# Shaping a minibinder against uracil-DNA glycosylase

The target is uracil-DNA glycosylase from Bacillus subtilis.

Target sequence: MKQLLQDSWWNQLKEEFEKPYYQELREMLKREYAEQTIYPDSRDIFNALHYTSYDDVKVVILGQDPYHGPGQAQGLSFSVKPGVKQPPSLKNIFLELQQDIGCSIPNHGSLVSWAKQGVLLLNTVLTVRRGQANSHKGKGWERLTDRIIDVLSERERPVIFILWGRHAQMKKERIDTSKHFIIESTHPSPFSARNGFFGSRPFSRANAYLEKMGEAPIDWCIKDL

Starting binder sequence: QKIIVDDDEIIQFNSALQYLLQKDNTEYDDLIQKVVNAKTSEEKKRYLQELVAKVEALKKADQ

This is the structural model for those sequences.
Amino acid sequence: MKQLLQDSWWNQLKEEFEKPYYQELREMLKREYAEQTIYPDSRDIFNALHYTSYDDVKVVILGQDPYHGPGQAQGLSFSVKPGVKQPPSLKNIFLELQQDIGCSIPNHGSLVSWAKQGVLLLNTVLTVRRGQANSHKGKGWERLTDRIIDVLSERERPVIFILWGRHAQMKKERIDTSKHFIIESTHPSPFSARNGFFGSRPFSRANAYLEKMGEAPIDWCIKDL
Amino acid sequence: QKIIVDDDEIIQFNSALQYLLQKDNTEYDDLIQKVVNAKTSEEKKRYLQELVAKVEALKKADQ
């Protein structure tokens, strides 16, 4: 089996890639990428794990599946490539960031600078057909991404899990709260943000936990490009 | 907080909104605001279903 991930993640996850569910997922993905327009680019599927090593994870932000529009998805939850219009949920994230910490609203939507600081921007489903939200739900991705949550929960050094909305919050049962911290609110979508996301101050609260643990804070402010 | 939000409803809303934004279509901005500003779960669901129906009709017309 070829190594798919950097050593820190591979050492935690390599057995998953030999299991029947992943073999079935891999075969489905081969057909889908050959026959459909699938996002993100196949080289970007594991970008969350590429930018943030297992040992470097300080904060997890869970998303559902990738953006399904052309040019948007880059393998990081909520993040869009530079030059792409900020999606409505991401605009609300930046509004809360401004109110919480005082950051300027950035002129782009790339969250790569967060990922490079130990923010794991993880979708629970890692691929999607163009224009068809949730089209790869239930195909096996969730089992792999649940295992990612499990290995982080088993880690002794604490992780802060930011869980927006019920889908993300269903993962709480996998998280050992004797070791790790949970920050939760409603989802940043305009559909739900006024019902608990705005005013939840997740960024300053995450940094407060990091400081308590003797860890460097995240610089959540994003520089213009 | 007092409005119960289903994960599928968030996905439906986001998909509908992204379609309209991609097409630069502002025809349903008032309906979008009704969904966002609804005061009860029942109203929110009703406006959402209306929005989804309008966008699905647009998608079929564009095929």
């Amino acid at each position: 089996m070829k190594q798919l991930l950097q050593d820190s993640w591979w050492n935690q996850l390599k057995e998953e890639f030999e299991k029947p569910y992943y073999q079935e997922l891999r075969e489905m993905l081969k057909r889908e990428y050959a026959e459909q327009t699938i996002y993100p680019d196949s080289r970007d599927i594991f970008n969350a794990l590429h930018y943030t090593s297992y040992d470097d994870v300080k904060v997890v932000i869970l998303g559902q599946d990738p953006y399904h529009g052309p040019g948007q998805a880059q393998g990081l939850s909520f993040s869009v490539k530079p030059g792409v219009k900020q999606p409505p949920s991401l605009k609300n994230i930046f509004l809360e960031l401004q109110q919480d910490i005082g950051c300027s609203i950035p002129n782009h939507g790339s969250l790569v600078s967060w990922a490079k600081q130990g923010v794991l921007l993880l979708n629970t489903v890692l691929t999607v057909r163009r224009g068809q939200a949730n089209s790869h739900k239930g195909k096996g991705w969730e089992r792999l991404t649940d295992r990612i949550i499990d290995v982080l929960s088993e880690r002794e050094r604490p992780v802060i899990f930011i869980l927006w909305g019920r889908h993300a919050q269903m993962k709480k049962e996998r998280i050992d709260t004797s070791k790790h911290f949970i920050i939760e609110s409603t989802h940043p979508s305009p559909f739900s943000a006024r019902n608990g996301f705005f005013g939840s101050r997740p960024f300053s609260r995450a940094n407060a936990y990091l400081e308590k643990m003797g860890e460097a804070p995240i610089d959540w402010c994003i520089k213009d490009l | 907080q007092k409005i119960i939000v289903d994960d599928d409803e968030i996905i439906q809303f986001n998909s509908a909104l992204q379609y309209l934004l991609q097409k630069d279509n502002t025809e349903y901005d008032d309906l979008i605001q009704k969904v966002v500003n609804a005061k009860t779960s029942e109203e929110k669901k009703r406006y959402l279903q209306e929005l989804v129906a309008k966008v699905e009709a647009l998608k079929k017309a564009d095929q």

Every structure and outcome here is computed by a model, not measured at the bench.

## Helix 1 and its neighboring helices

The first design combines Q18E in helix 1 with V36L in helix 2, and predicted binding is essentially unchanged. Gln18 only grazes the target's Tyr67 and Gln72, whereas Glu18 rests against Tyr67. Leu36 keeps valine's contact with target Pro190 but loses Arg194. Contacts also shift elsewhere, including a new salt bridge from binder Asp8 to target Lys137, for no net benefit. The starting binder remains the parent sequence, on which further swaps are made.

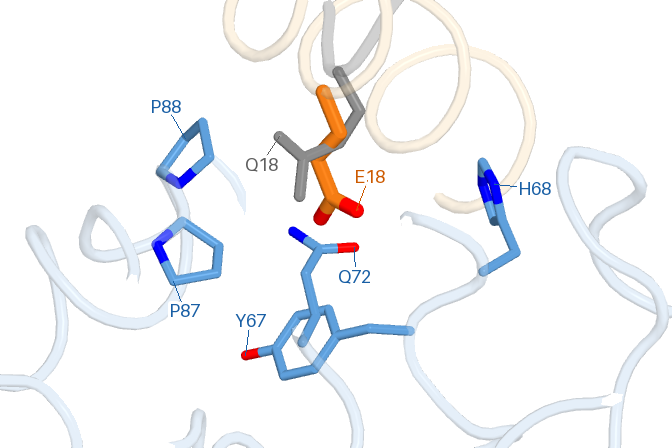
Q18E, with the old side chain in gray, the new one in orange, and target residues including Tyr67 and Gln72 in blue. In every panel, a dashed line is a polar contact in that particular model; the text counts only contacts that most of the models share.

With Q1L, E9H and K44L, the binder is far less likely to bind, by the model. In the parent sequence, Gln1 has no stable partner, but Glu9 in helix 1 and Lys44 in helix 3 both lie against target Phe191, and the lysine hydrogen-bonds to its backbone. The new design cannot be placed reliably and is dropped. Leucine's side chain cannot make that bond, a plausible cause, though the swaps are not tested separately.

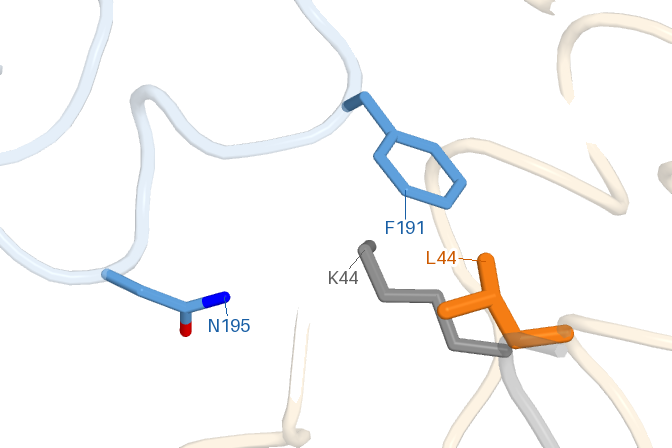
K44L beside the target's Phe191 and Asn195.

I11G, N14K and N37E together are predicted to impair binding severely. The original residues all meet the target: Ile11 touches Gln64, Asn14 hydrogen-bonds to Ser189, and Asn37, in helix 2, to Arg194. No dependable pose emerges afterward. Glycine may loosen helix 1, and lysine may be too long or unsuitably charged for the site at target Ser189. The parent sequence stands.

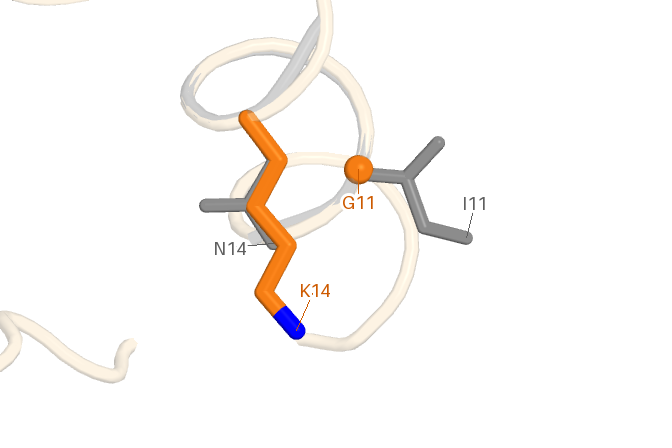
N14K and I11G, with the old binder superimposed on the new pose.

Pairing Q1H with V36L reduces predicted binding, so neither is kept. The parent's Val36 sits against target Pro190 and Arg194, while its Gln1 makes no lasting contact, and the new design's placement is uncertain. Leu36 is tolerated alongside Q18E, so the histidine or the combination could be responsible. The contacts do not settle it.

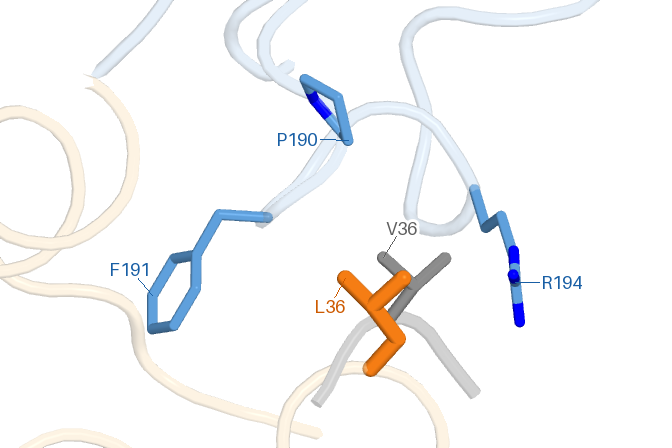
V36L among the target's Pro190, Phe191 and Arg194.

## The two ends of helix 1

Q18N, Q22M and Q49D come next, and predicted binding is greatly improved. Near the C-terminal end of helix 1, Asn18 turns glutamine's glancing contact with target Gln72 into a hydrogen bond. Met22 lies against target Pro70 and Gln72, where Gln22 only brushes the proline. Position 49, in helix 3, has no steady partner before or after, and binder Leu21 shifts from target Pro88 to Lys85.

A shorter amide and a flexible nonpolar side chain seem to suit this target loop, although no single swap can take the credit. This design becomes the parent sequence.

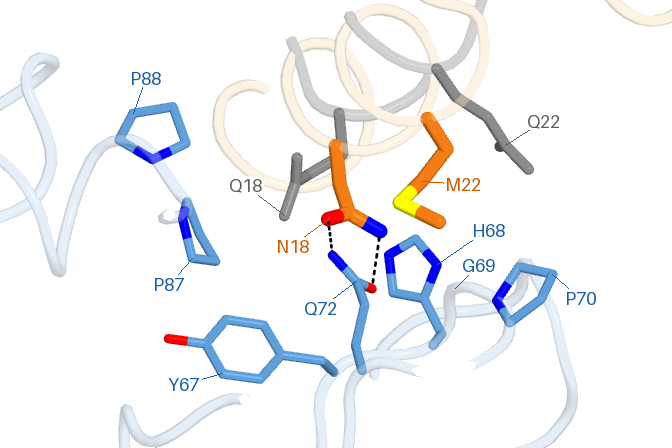
Q18N and Q22M, with target residues including His68, Pro70 and Gln72.

L21Y alone makes the design less likely to bind, by the model. Leucine simply leans on target Lys85. Tyrosine keeps that contact, adds a backbone hydrogen bond there, and reaches target Lys91 with both packing and a hydrogen bond. Other contacts appear too, while binder Met22 loses target Pro70. The larger ring may shift this end of the helix, but the contacts alone do not explain the decline. Leu21 stays.

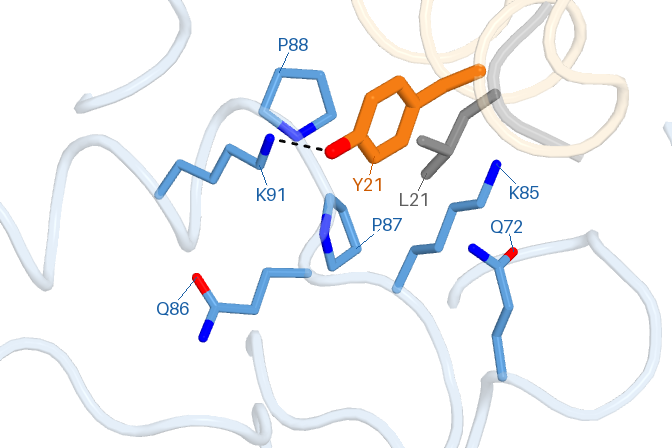
L21Y near the target's Lys85, Pro88 and Lys91.

Predicted binding falls sharply with D7Y and L48W. At the N-terminal end of helix 1, Asp7 nestles against target Arg166 and His167 and hydrogen-bonds to the histidine's backbone. Leu48, in helix 3, touches target Phe191. With both replaced, the model finds no convincing arrangement, and the design is discarded. Either bulky ring could crowd its site, and tyrosine also removes a negative charge beside the arginine.

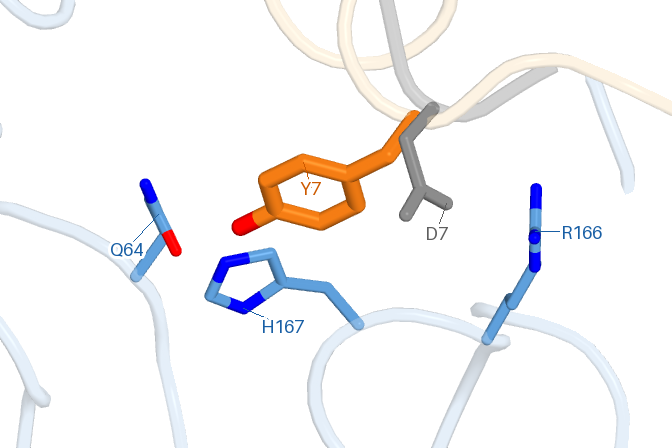
D7Y with the target's Gln64, Arg166 and His167.

M22E with V36I leaves predicted binding about where it is. Glu22 keeps target Pro70, gives up Gln72 and forms a salt bridge with Arg130, while Ile36 meets target Pro190 as valine does. Binder Asp6 also pairs with target Arg166, and binder Ile10 loses target Phe191. Surface salt bridges often barely repay the cost of shedding water, which may apply here. The parent sequence is retained.

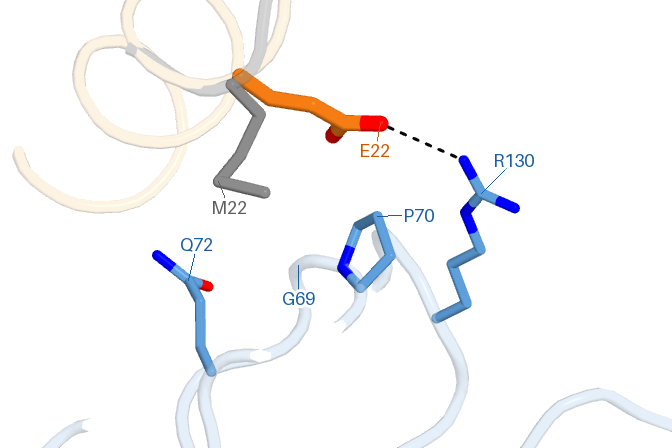
M22E alongside the target's Pro70, Gln72 and Arg130.

## The middle of helix 1 and its surroundings

The single swap I11T is predicted to improve binding slightly. Isoleucine presses against target Gln64, whereas threonine only skims Gln64, Ala133 and Asn134. No new bond accounts for the gain, but a smaller, more polar side chain may sit more comfortably by these largely polar loops. Thr11 joins the parent sequence.

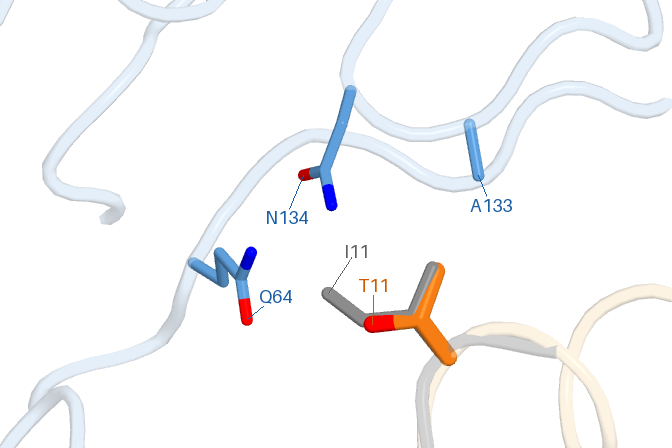
I11T facing the target's Gln64, Ala133 and Asn134.

A design carrying N18Q and K44I is much less likely to bind, by the model, and is set aside. Asn18 touches target His68 and hydrogen-bonds to Gln72, and Lys44 holds target Phe191; their replacements yield no trustworthy pose. Since the starting binder docks with Gln18, and both designs lacking Lys44 fare badly, suspicion falls on losing the lysine, without proof.

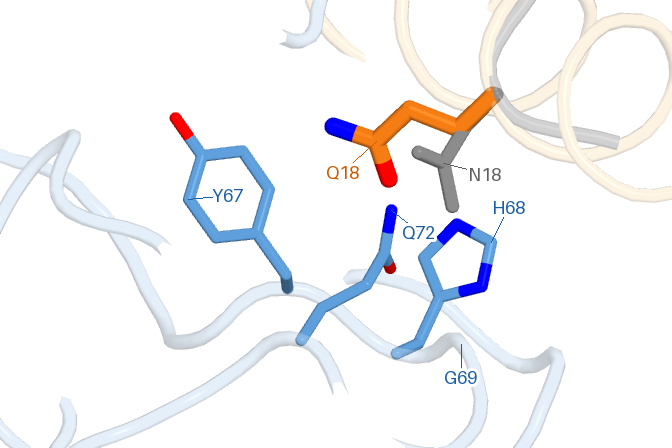
N18Q near the target's Tyr67, His68 and Gln72.

I10Y strongly reduces predicted binding. Ile10 fits against target His187 and Phe191. Tyrosine keeps both, touches Ser189 and hydrogen-bonds to His187. Elsewhere the binder's N-terminal loop gains contacts, but its Val5, Asp7 and Ser15 lose contacts with target Ser192, His167 and His68, respectively. The ring probably finds room by disturbing how the whole helix sits, so Ile10 stays.

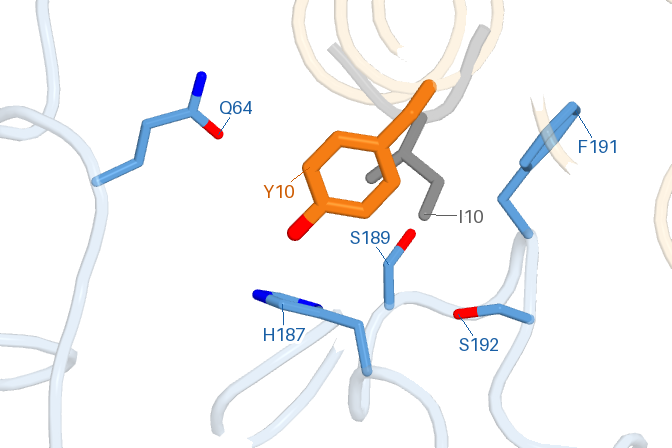
I10Y with the target's His187, Ser189 and Phe191.

When N14D and L17A are made together, predicted binding is improved. Asp14 preserves asparagine's hydrogen bond to target Ser189, and Ala17 gives up most of leucine's contact with target Pro88. A carboxylate may accept the serine's hydrogen bond more strongly, or alanine may let the helix settle more easily. The two effects cannot be separated, and both swaps enter the parent sequence.

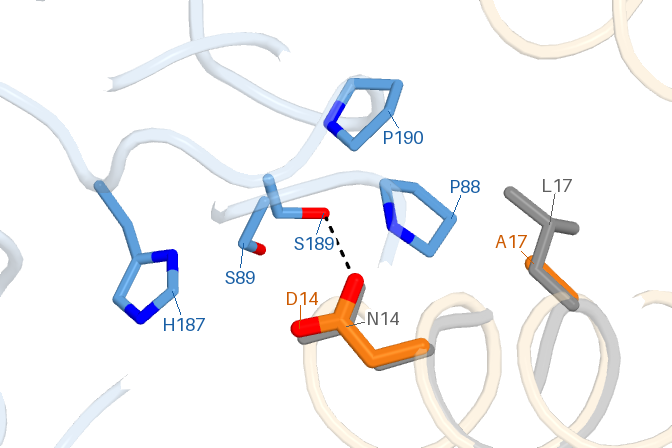
N14D and L17A, with target residues including Pro88, Ser89 and Ser189.

## The rim of the interface

M22I plus V36I makes no appreciable difference to predicted binding. Branched Ile22 only grazes target Gly69 and Gln72, in place of methionine's fuller contact with Pro70 and Gln72. Ile36 adds target Arg194 to valine's contact with Pro190, while binder Asp7 loses its packing against target Arg166 and His167. Gains and losses may cancel, and neither swap is carried forward.

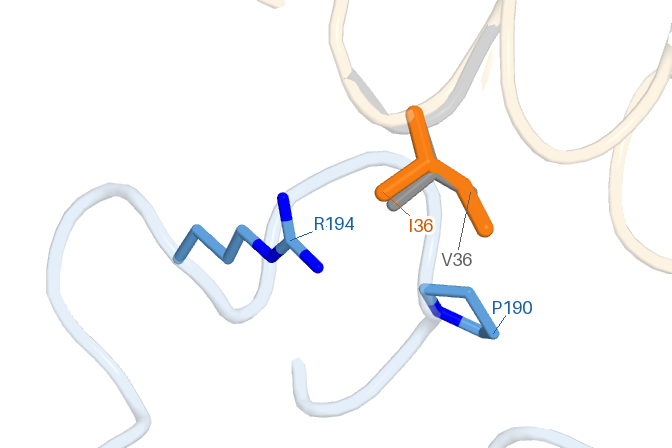
V36I beside the target's Pro190 and Arg194.

E9F and K59H are predicted to impair binding heavily. In the parent sequence, which is kept, Glu9 lies along target Phe191 and Lys59, in helix 3, just reaches target Gly131. The new complex is too uncertain to read contacts from. Both designs that put a ring at position 9 do poorly, which hints at a preference for glutamate, but each carries other swaps.

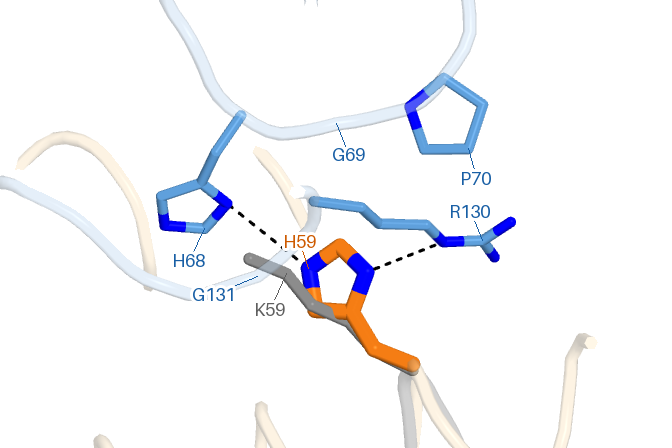
K59H, with the old binder superimposed on the new pose and target residues including Arg130 and Gly131.

With D6T and E42D, the design is slightly more likely to bind, by the model, and both swaps are kept. Neither position 6, in the loop before helix 1, nor position 42, in helix 3, holds a steady target contact before or after. Binder Val36 regains target Arg194, and binder Asp7 loses target Arg166. These shifts offer no clear explanation for the small gain.

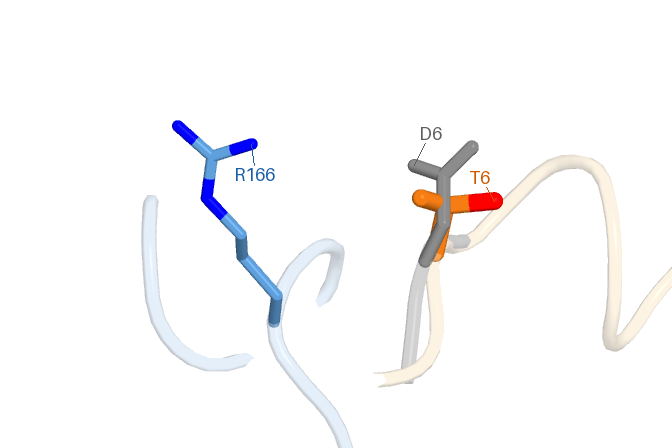
D6T near the target's Arg166.

## The whole interface

The best design overall carries D6T, I11T, N14D, L17A, Q18N, Q22M, E42D and Q49D. Its interface is modelled with confidence, and its predicted binding is much improved over the start.

Final binder sequence: QKIIVTDDEITQFDSAANYLLMKDNTEYDDLIQKVVNAKTSDEKKRYLDELVAKVEALKKADQ

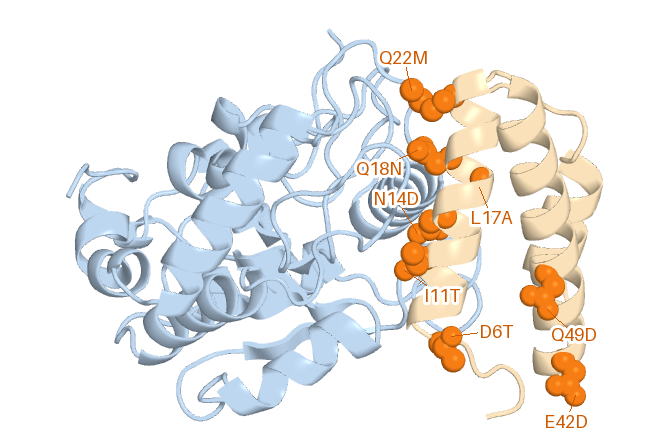
The final complex, with the target in pale blue, the binder in pale orange, and side chains that differ from the start as orange spheres.

The predictions favor a binder that surrounds the target's Pro190 and Phe191 with nonpolar side chains, here Val5, Phe13, Val35, Val36 and Leu48. Binder Glu9 and Lys44 line the same site, with the lysine bonding to the target backbone, and binder Ile10 covers target His187 nearby.

Along helix 1, they favor short polar side chains: binder Asp7 for the backbone of target His167, Asp14 for Ser89 and Ser189, Ser15 for His68, and Asn18 for Gln72. Small residues suit binder positions 11 and 17, specifically threonine and alanine. At the edges, binder Leu21 and Asp24 meet target Lys85, and binder Asn37 bonds to target Arg194. Binder position 22 appears permissive, taking methionine, glutamate or isoleucine, and position 36 accepts valine or isoleucine.

The predictions argue most directly against tyrosine at binder positions 10 and 21, even though it adds hydrogen bonds. With less certainty, because those swaps come in groups, they also disfavor rings at 7, 9 and 48, glycine at 11, lysine at 14, glutamate at 37, and a nonpolar replacement for Lys44.